The target is a bacterial L-rhamnose mutarotase.

Target sequence: MSLSDATRPQYGSTNPSPAEQAEKGVQRYSAAVELLPEKEELYRELHASVWPDVVAALKRANIQNYSIHVLELGGKKYLFQYFEYVGDDPKRDFASIGQDPTTRDEWWPITDACQSRIEGTPEGEQWLPGEMVMHLP

Starting minibinder sequence: QEPILTDEERRKVLEALILARMALRKARKAGGAGRRSYLEEARRHRREAAAYLAEARRRHGRSRRFRALVRLLQ

Nothing here is measured: every structure and every outcome is a computed prediction.

## Trial 1

In the binder's first helix, p.Arg11Ala removes a side chain that rests on the target's Pro109, Ile110 and Ala113, near the like-charged Lys39, and p.Ile18Val shortens one that meets target Leu42. In the third helix, p.Arg64Glu changes a residue with no lasting target contact. Can this variant out-bind the starting design?

Prediction: No, it falls short. The binder cannot be placed reliably on the target. Lost packing is a plausible cause, but no single mutation can be blamed. The starting design remains the current lead.

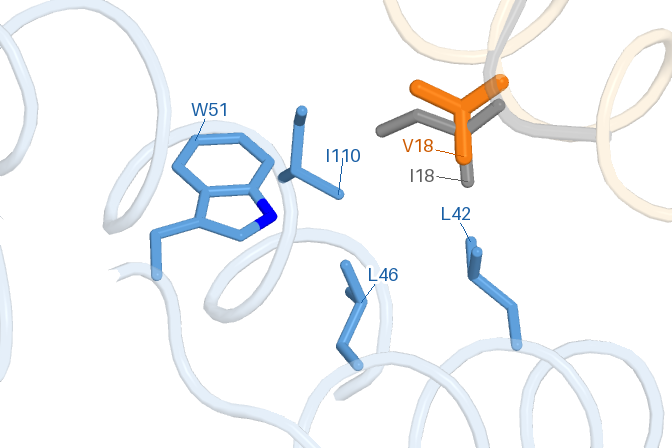
The p.Ile18Val site, with the variant laid onto the earlier pose, showing the old side chain in gray, the new in orange, and target Leu42, Leu46, Trp51 and Ile110 in blue. Here and below, any dashes link polar atoms that lie close in one sampled model; the discussion ignores those that don't recur across predictions.

## Trial 2

Binder Asp7, early in the first helix, has no consistent partner on the target. Where does p.Asp7Arg belong: stronger binder, weaker binder, or no change?

Prediction: Stronger binder. Arg7 forms a salt bridge with target Asp105, hydrogen-bonds to the backbone of Arg104 and lies against Pro109. A long, positive side chain probably suits this acidic spot better than a short, negative one. The mutation joins the current lead.

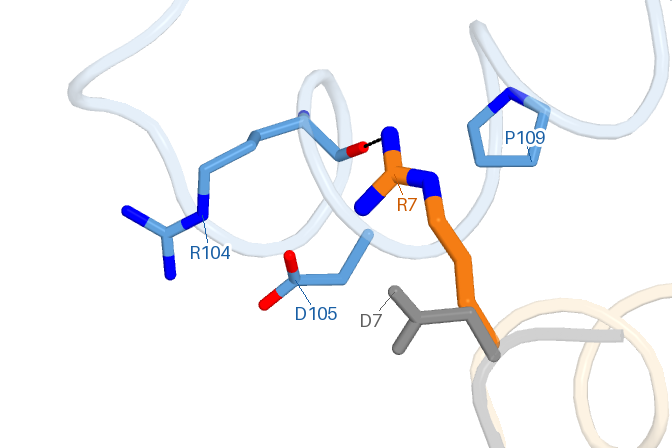
The p.Asp7Arg site with target Arg104, Asp105 and Pro109.

## Trial 3

Binder Arg10, in the first helix, leans on target Glu106 and forms a salt bridge with it. What is the effect of p.Arg10Leu on binding?

Prediction: Neutral. Leu10 only grazes target Asp105 and Glu106, which suggests that the salt bridge adds little. Exposed charge pairs often gain little over their interactions with water. The current lead is unchanged.

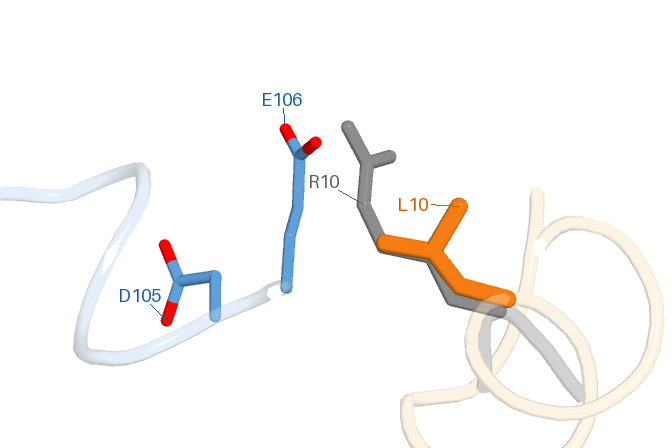
The p.Arg10Leu site with target Asp105 and Glu106.

## Trial 4

Binder Leu14, in the first helix, sits against target Glu106 and Ile110. Can the p.Leu14Val variant out-bind the current lead?

Prediction: No, it ties. Val14 reaches the same residues, so a smaller hydrophobic side chain seems sufficient. The current lead keeps leucine.

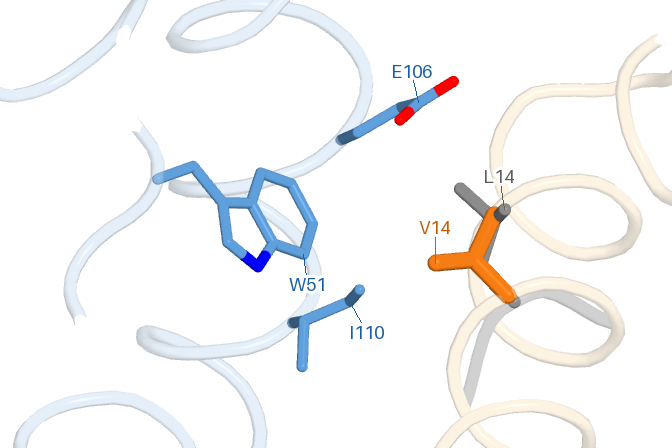
The p.Leu14Val site with target Trp51, Glu106 and Ile110.

## Trial 5

Binder Glu15, in the first helix, makes a salt bridge with target Lys39 and touches Leu42. Does p.Glu15Tyr give a stronger binder, a weaker binder, or no change?

Prediction: Weaker binder, by a wide margin. No dependable binding arrangement emerges. Tyrosine cannot supply the charge that complements Lys39, and its ring may also fit poorly. Glu15 stays.

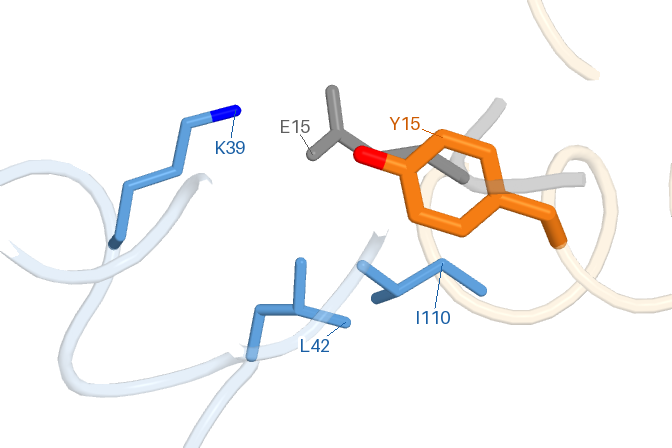
The p.Glu15Tyr site with target Lys39, Leu42 and Ile110.

## Trial 6

This trial combines p.Arg11Ile, p.Leu19Met and p.Lys26His in the binder's first helix. Arg11 covers target Pro109, Ile110 and Ala113, Leu19 brushes target Leu42, and Lys26 forms a salt bridge with target Glu41. What is their joint effect on binding?

Prediction: Negative, and strongly so. The binder's position becomes uncertain. Altered packing at position 11 and loss of the lysine's charge could both contribute, though this trial cannot separate them. None of the mutations is kept.

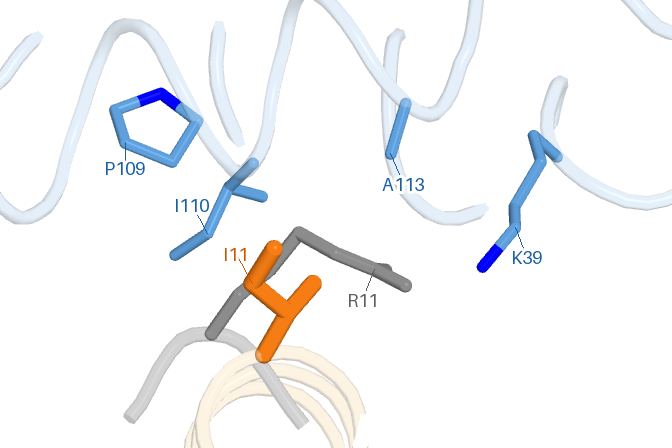
The p.Arg11Ile site with target Lys39, Pro109, Ile110 and Ala113.

## Trial 7

While lying on target Pro109, Ile110 and Ala113, binder Arg11 holds its positive charge close to that of target Lys39. Can the charge-reversed p.Arg11Glu variant out-bind the current lead?

Prediction: No, it falls far short. Although glutamate might be expected to attract Lys39, no trustworthy complex results. Arginine's long side chain may matter more for packing than the nearby repulsion costs, and an acid may be unwelcome on a surface that includes target Asp105 and Glu106. Arg11 stays.

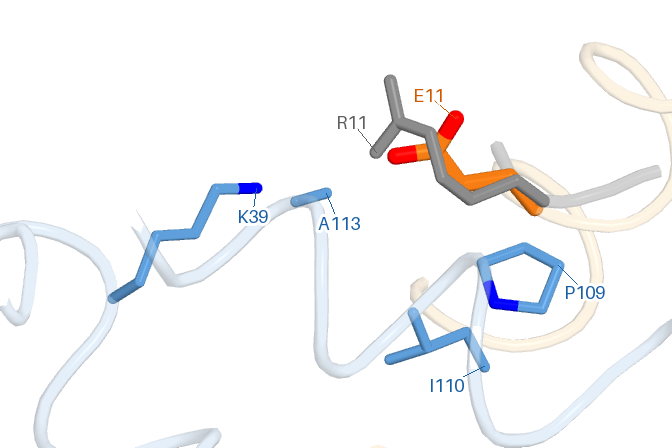
The p.Arg11Glu site with target Lys39, Pro109, Ile110 and Ala113.

## Trial 8

Binder Glu40 lies in the second helix and makes no sustained contact with the target. Which bin fits p.Glu40Gly: stronger binder, weaker binder, or no change?

Prediction: No change. Gly40 does not engage the target either. Glycine can destabilize a helix, but it appears tolerated here. The mutation is not carried forward.

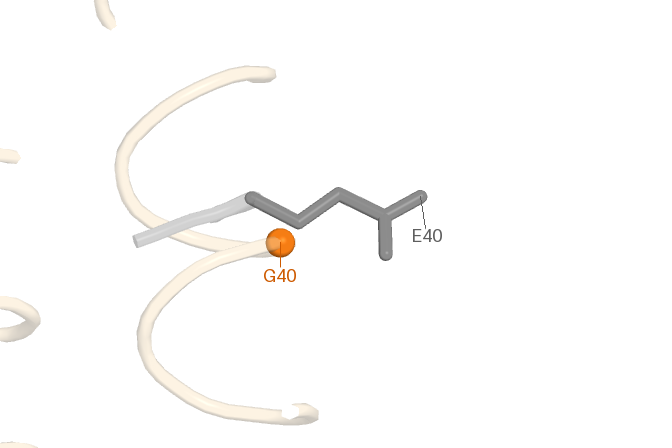
The p.Glu40Gly site, with no target residue near enough to draw.

## Trial 9

The binder's first helix receives p.Arg10Lys, p.Glu15Leu and p.Met22Lys. Arg10 pairs with target Glu106, Glu15 pairs with target Lys39 and touches Leu42, and Met22 lies across target Glu41, Leu42 and Glu45. What verdict describes the effect on binding?

Prediction: Negative, and the loss is large. The variant has no clearly defined place on the target. Removing Glu15's charge is a reasonable suspect, given trial 5, but placing lysine beside hydrophobic Leu42 could also hurt. The current lead stands.

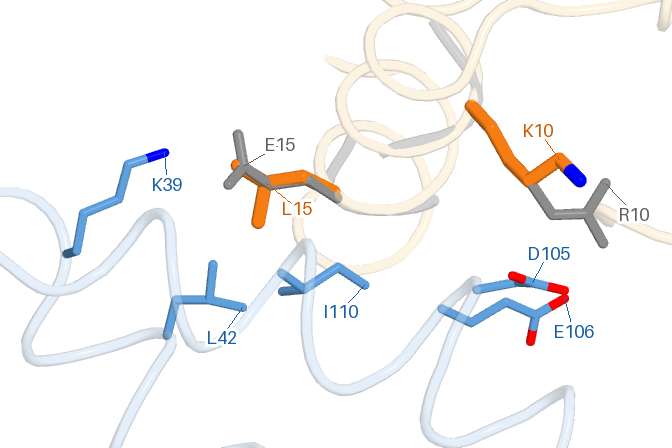
The p.Glu15Leu and p.Arg10Lys sites, with the variant laid onto the earlier pose, beside target Lys39, Leu42, Asp105, Glu106 and Ile110.

## Trial 10

Binder Leu72, near the end of the third helix, has no regular contact with the target. Can the p.Leu72Arg variant out-bind the current lead?

Prediction: Yes, it can. Arg72 forms a salt bridge with target Glu106. Its reach and charge probably let the third helix use the acidic patch that binder Arg7 already engages. The current lead now carries p.Asp7Arg and p.Leu72Arg.

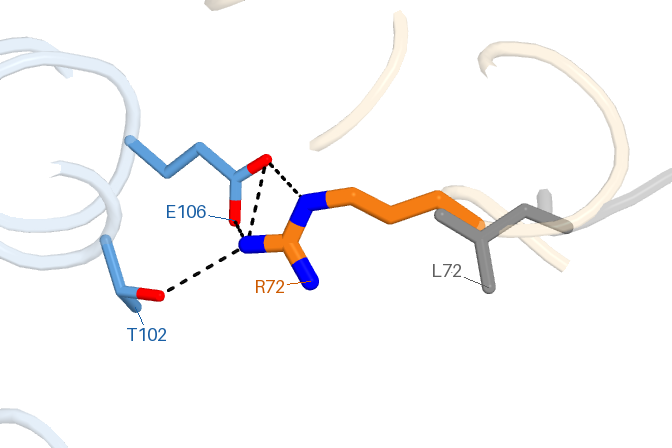
The p.Leu72Arg site, with the old binder laid onto the new pose, beside target Thr102 and Glu106.

## Trial 11

Binder Met22 stretches from the first helix across target Glu41, Leu42 and Glu45. Should p.Met22Ile be classed as a stronger binder, a weaker binder, or no change?

Prediction: Weaker binder. Ile22 still meets the glutamates but loses Leu42. The shorter, branched side chain apparently cannot follow flexible methionine to that hydrophobic surface. Met22 stays.

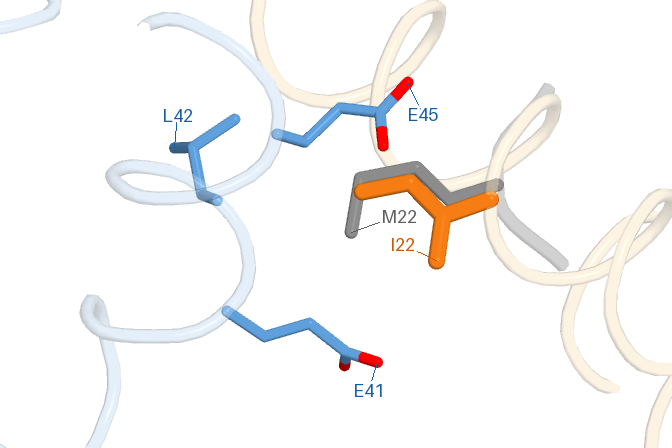
The p.Met22Ile site with target Glu41, Leu42 and Glu45.

## Trial 12

Binder Lys26, late in the first helix, forms a salt bridge with target Glu41. How does p.Lys26Asn affect binding?

Prediction: Negative, and markedly so. The modelled complex is too uncertain for its contacts to be read. Asparagine is short and neutral, so loss of the salt bridge is the likely cause. The mutation is dropped.

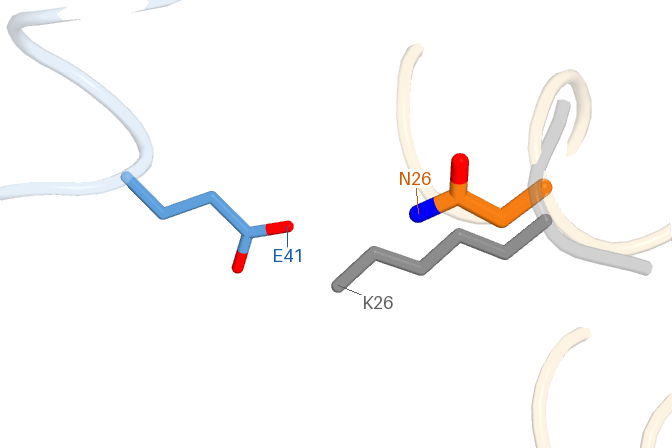
The p.Lys26Asn site, with the variant laid onto the earlier pose, beside target Glu41.

## Trial 13

With p.Lys26Gln, a longer amide replaces the same binder lysine that pairs with target Glu41. Can this variant out-bind the current lead?

Prediction: No, it falls a long way short. Gln26 makes only glancing contact with Glu41. Since both amides fare badly, this position probably needs a positive charge as well as reach. Lys26 stays.

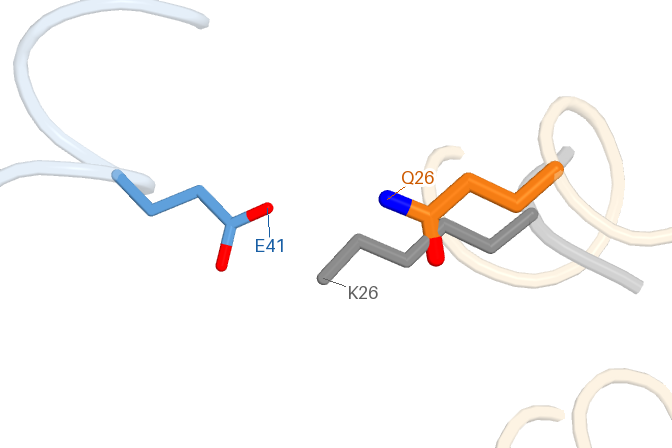
The p.Lys26Gln site with target Glu41.

## Trial 14

Here p.Arg11Gln comes with p.Ala30Leu in a binder loop and p.Leu73Tyr in the third helix. Arg11 rests on target Pro109, Ile110 and Ala113, Ala30 has no persistent target partner, and Leu73 skims target Glu106. Is the result a stronger binder, a weaker binder, or no change?

Prediction: Weaker binder. Gln11 keeps arginine's packing partners without the like charge near target Lys39, Leu30 stays out of the interface, and Tyr73 lies against Glu106 and hydrogen-bonds to it. These contacts do not explain the decline, and the mutations cannot be judged separately. All are set aside.

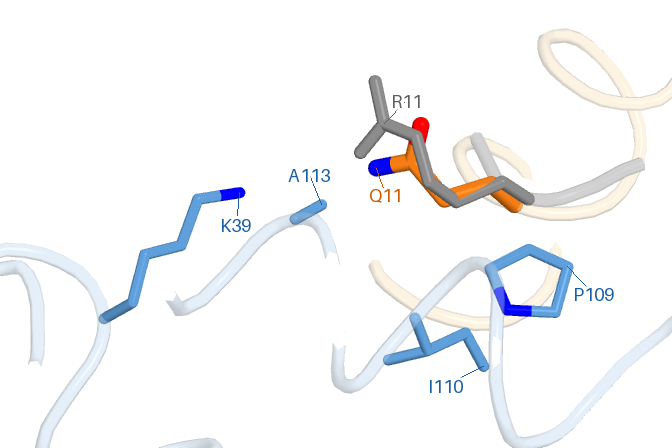
The p.Arg11Gln site with target Lys39, Pro109, Ile110 and Ala113.

## Trial 15

On its own, p.Arg11Met puts a long, uncharged side chain where the binder's arginine spans target Pro109, Ile110 and Ala113, near Lys39. What is the effect on binding?

Prediction: Negative. Met11 retains Pro109 and Ile110 but no longer reaches Ala113. Arginine's length, its charge, or both seem to outweigh any repulsion from Lys39. The current lead keeps Arg11.

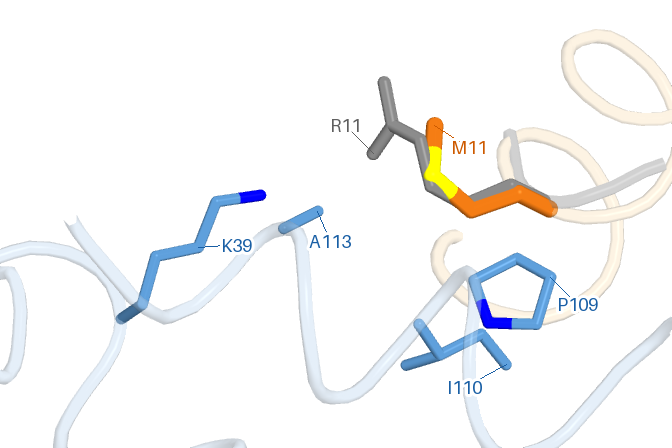
The p.Arg11Met site with target Lys39, Pro109, Ile110 and Ala113.

## Trial 16

This trial joins p.Arg10Asn and p.Leu19Val in the binder's first helix with p.Tyr52Ile in the second. Arg10 forms a salt bridge with target Glu106, Leu19 only just reaches target Leu42, and Tyr52 has no stable target contact. Can the variant out-bind the current lead?

Prediction: Yes, it can. Asn10 trades the salt bridge for a hydrogen bond to the backbone of target Asp105, Val19 settles against Leu42, and Ile52 remains outside the interface. The backbone bond and closer packing may both help, but no mutation can be credited alone. All three are kept.

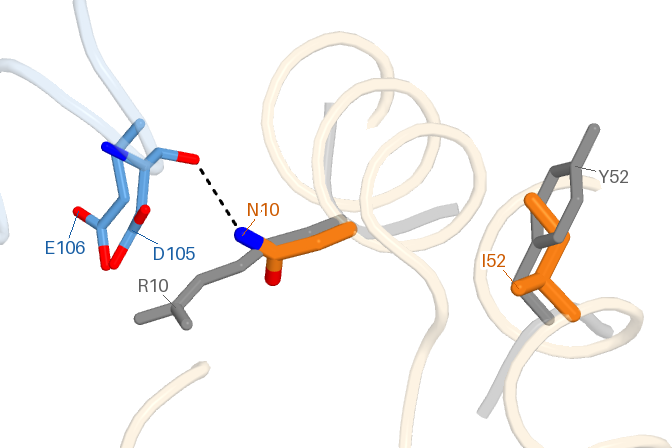
The p.Arg10Asn and p.Tyr52Ile sites, with target Asp105 and Glu106.

## What the predictions favor

The best design overall carries p.Asp7Arg, p.Arg10Asn, p.Leu19Val, p.Tyr52Ile and p.Leu72Arg. It is predicted to bind far better than the starting design, and its interface is modelled with confidence.

Final sequence: QEPILTREENRKVLEALIVARMALRKARKAGGAGRRSYLEEARRHRREAAAILAEARRRHGRSRRFRALVRRLQ

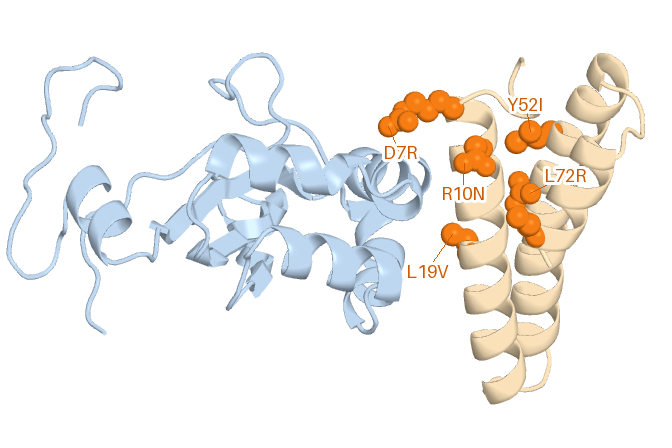
The whole final complex, with the target in pale blue, the binder in pale orange, and side chains that differ from the start as orange spheres.

The predictions favor a binder whose first helix lays hydrophobic side chains on target Leu42 and Ile110 and matches the charges around them. Binder position 14 accepts leucine or valine against Ile110. Binder Ile18, Val19 and Met22 gather on Leu42, with flexible methionine preferred to isoleucine at 22.

Around this center, they favor binder Glu15 opposite target Lys39, and positive side chains facing the target's acids: Arg7 at Asp105 and Lys26 at Glu41. Binder Arg25 also pairs with target Glu45, though no trial tests it. Arginine is favored at binder position 72, although its salt bridge to target Glu106 is not among the final design's contacts. Binder position 10 appears more permissive and can do without its salt bridge.

The changes to avoid, on these predictions, are neutral residues at binder positions 15 and 26, a side chain at 22 that misses Leu42, and replacement of Arg11, especially by an acid. Despite the like charge nearby, arginine remains the favored residue against target Pro109, Ile110 and Ala113.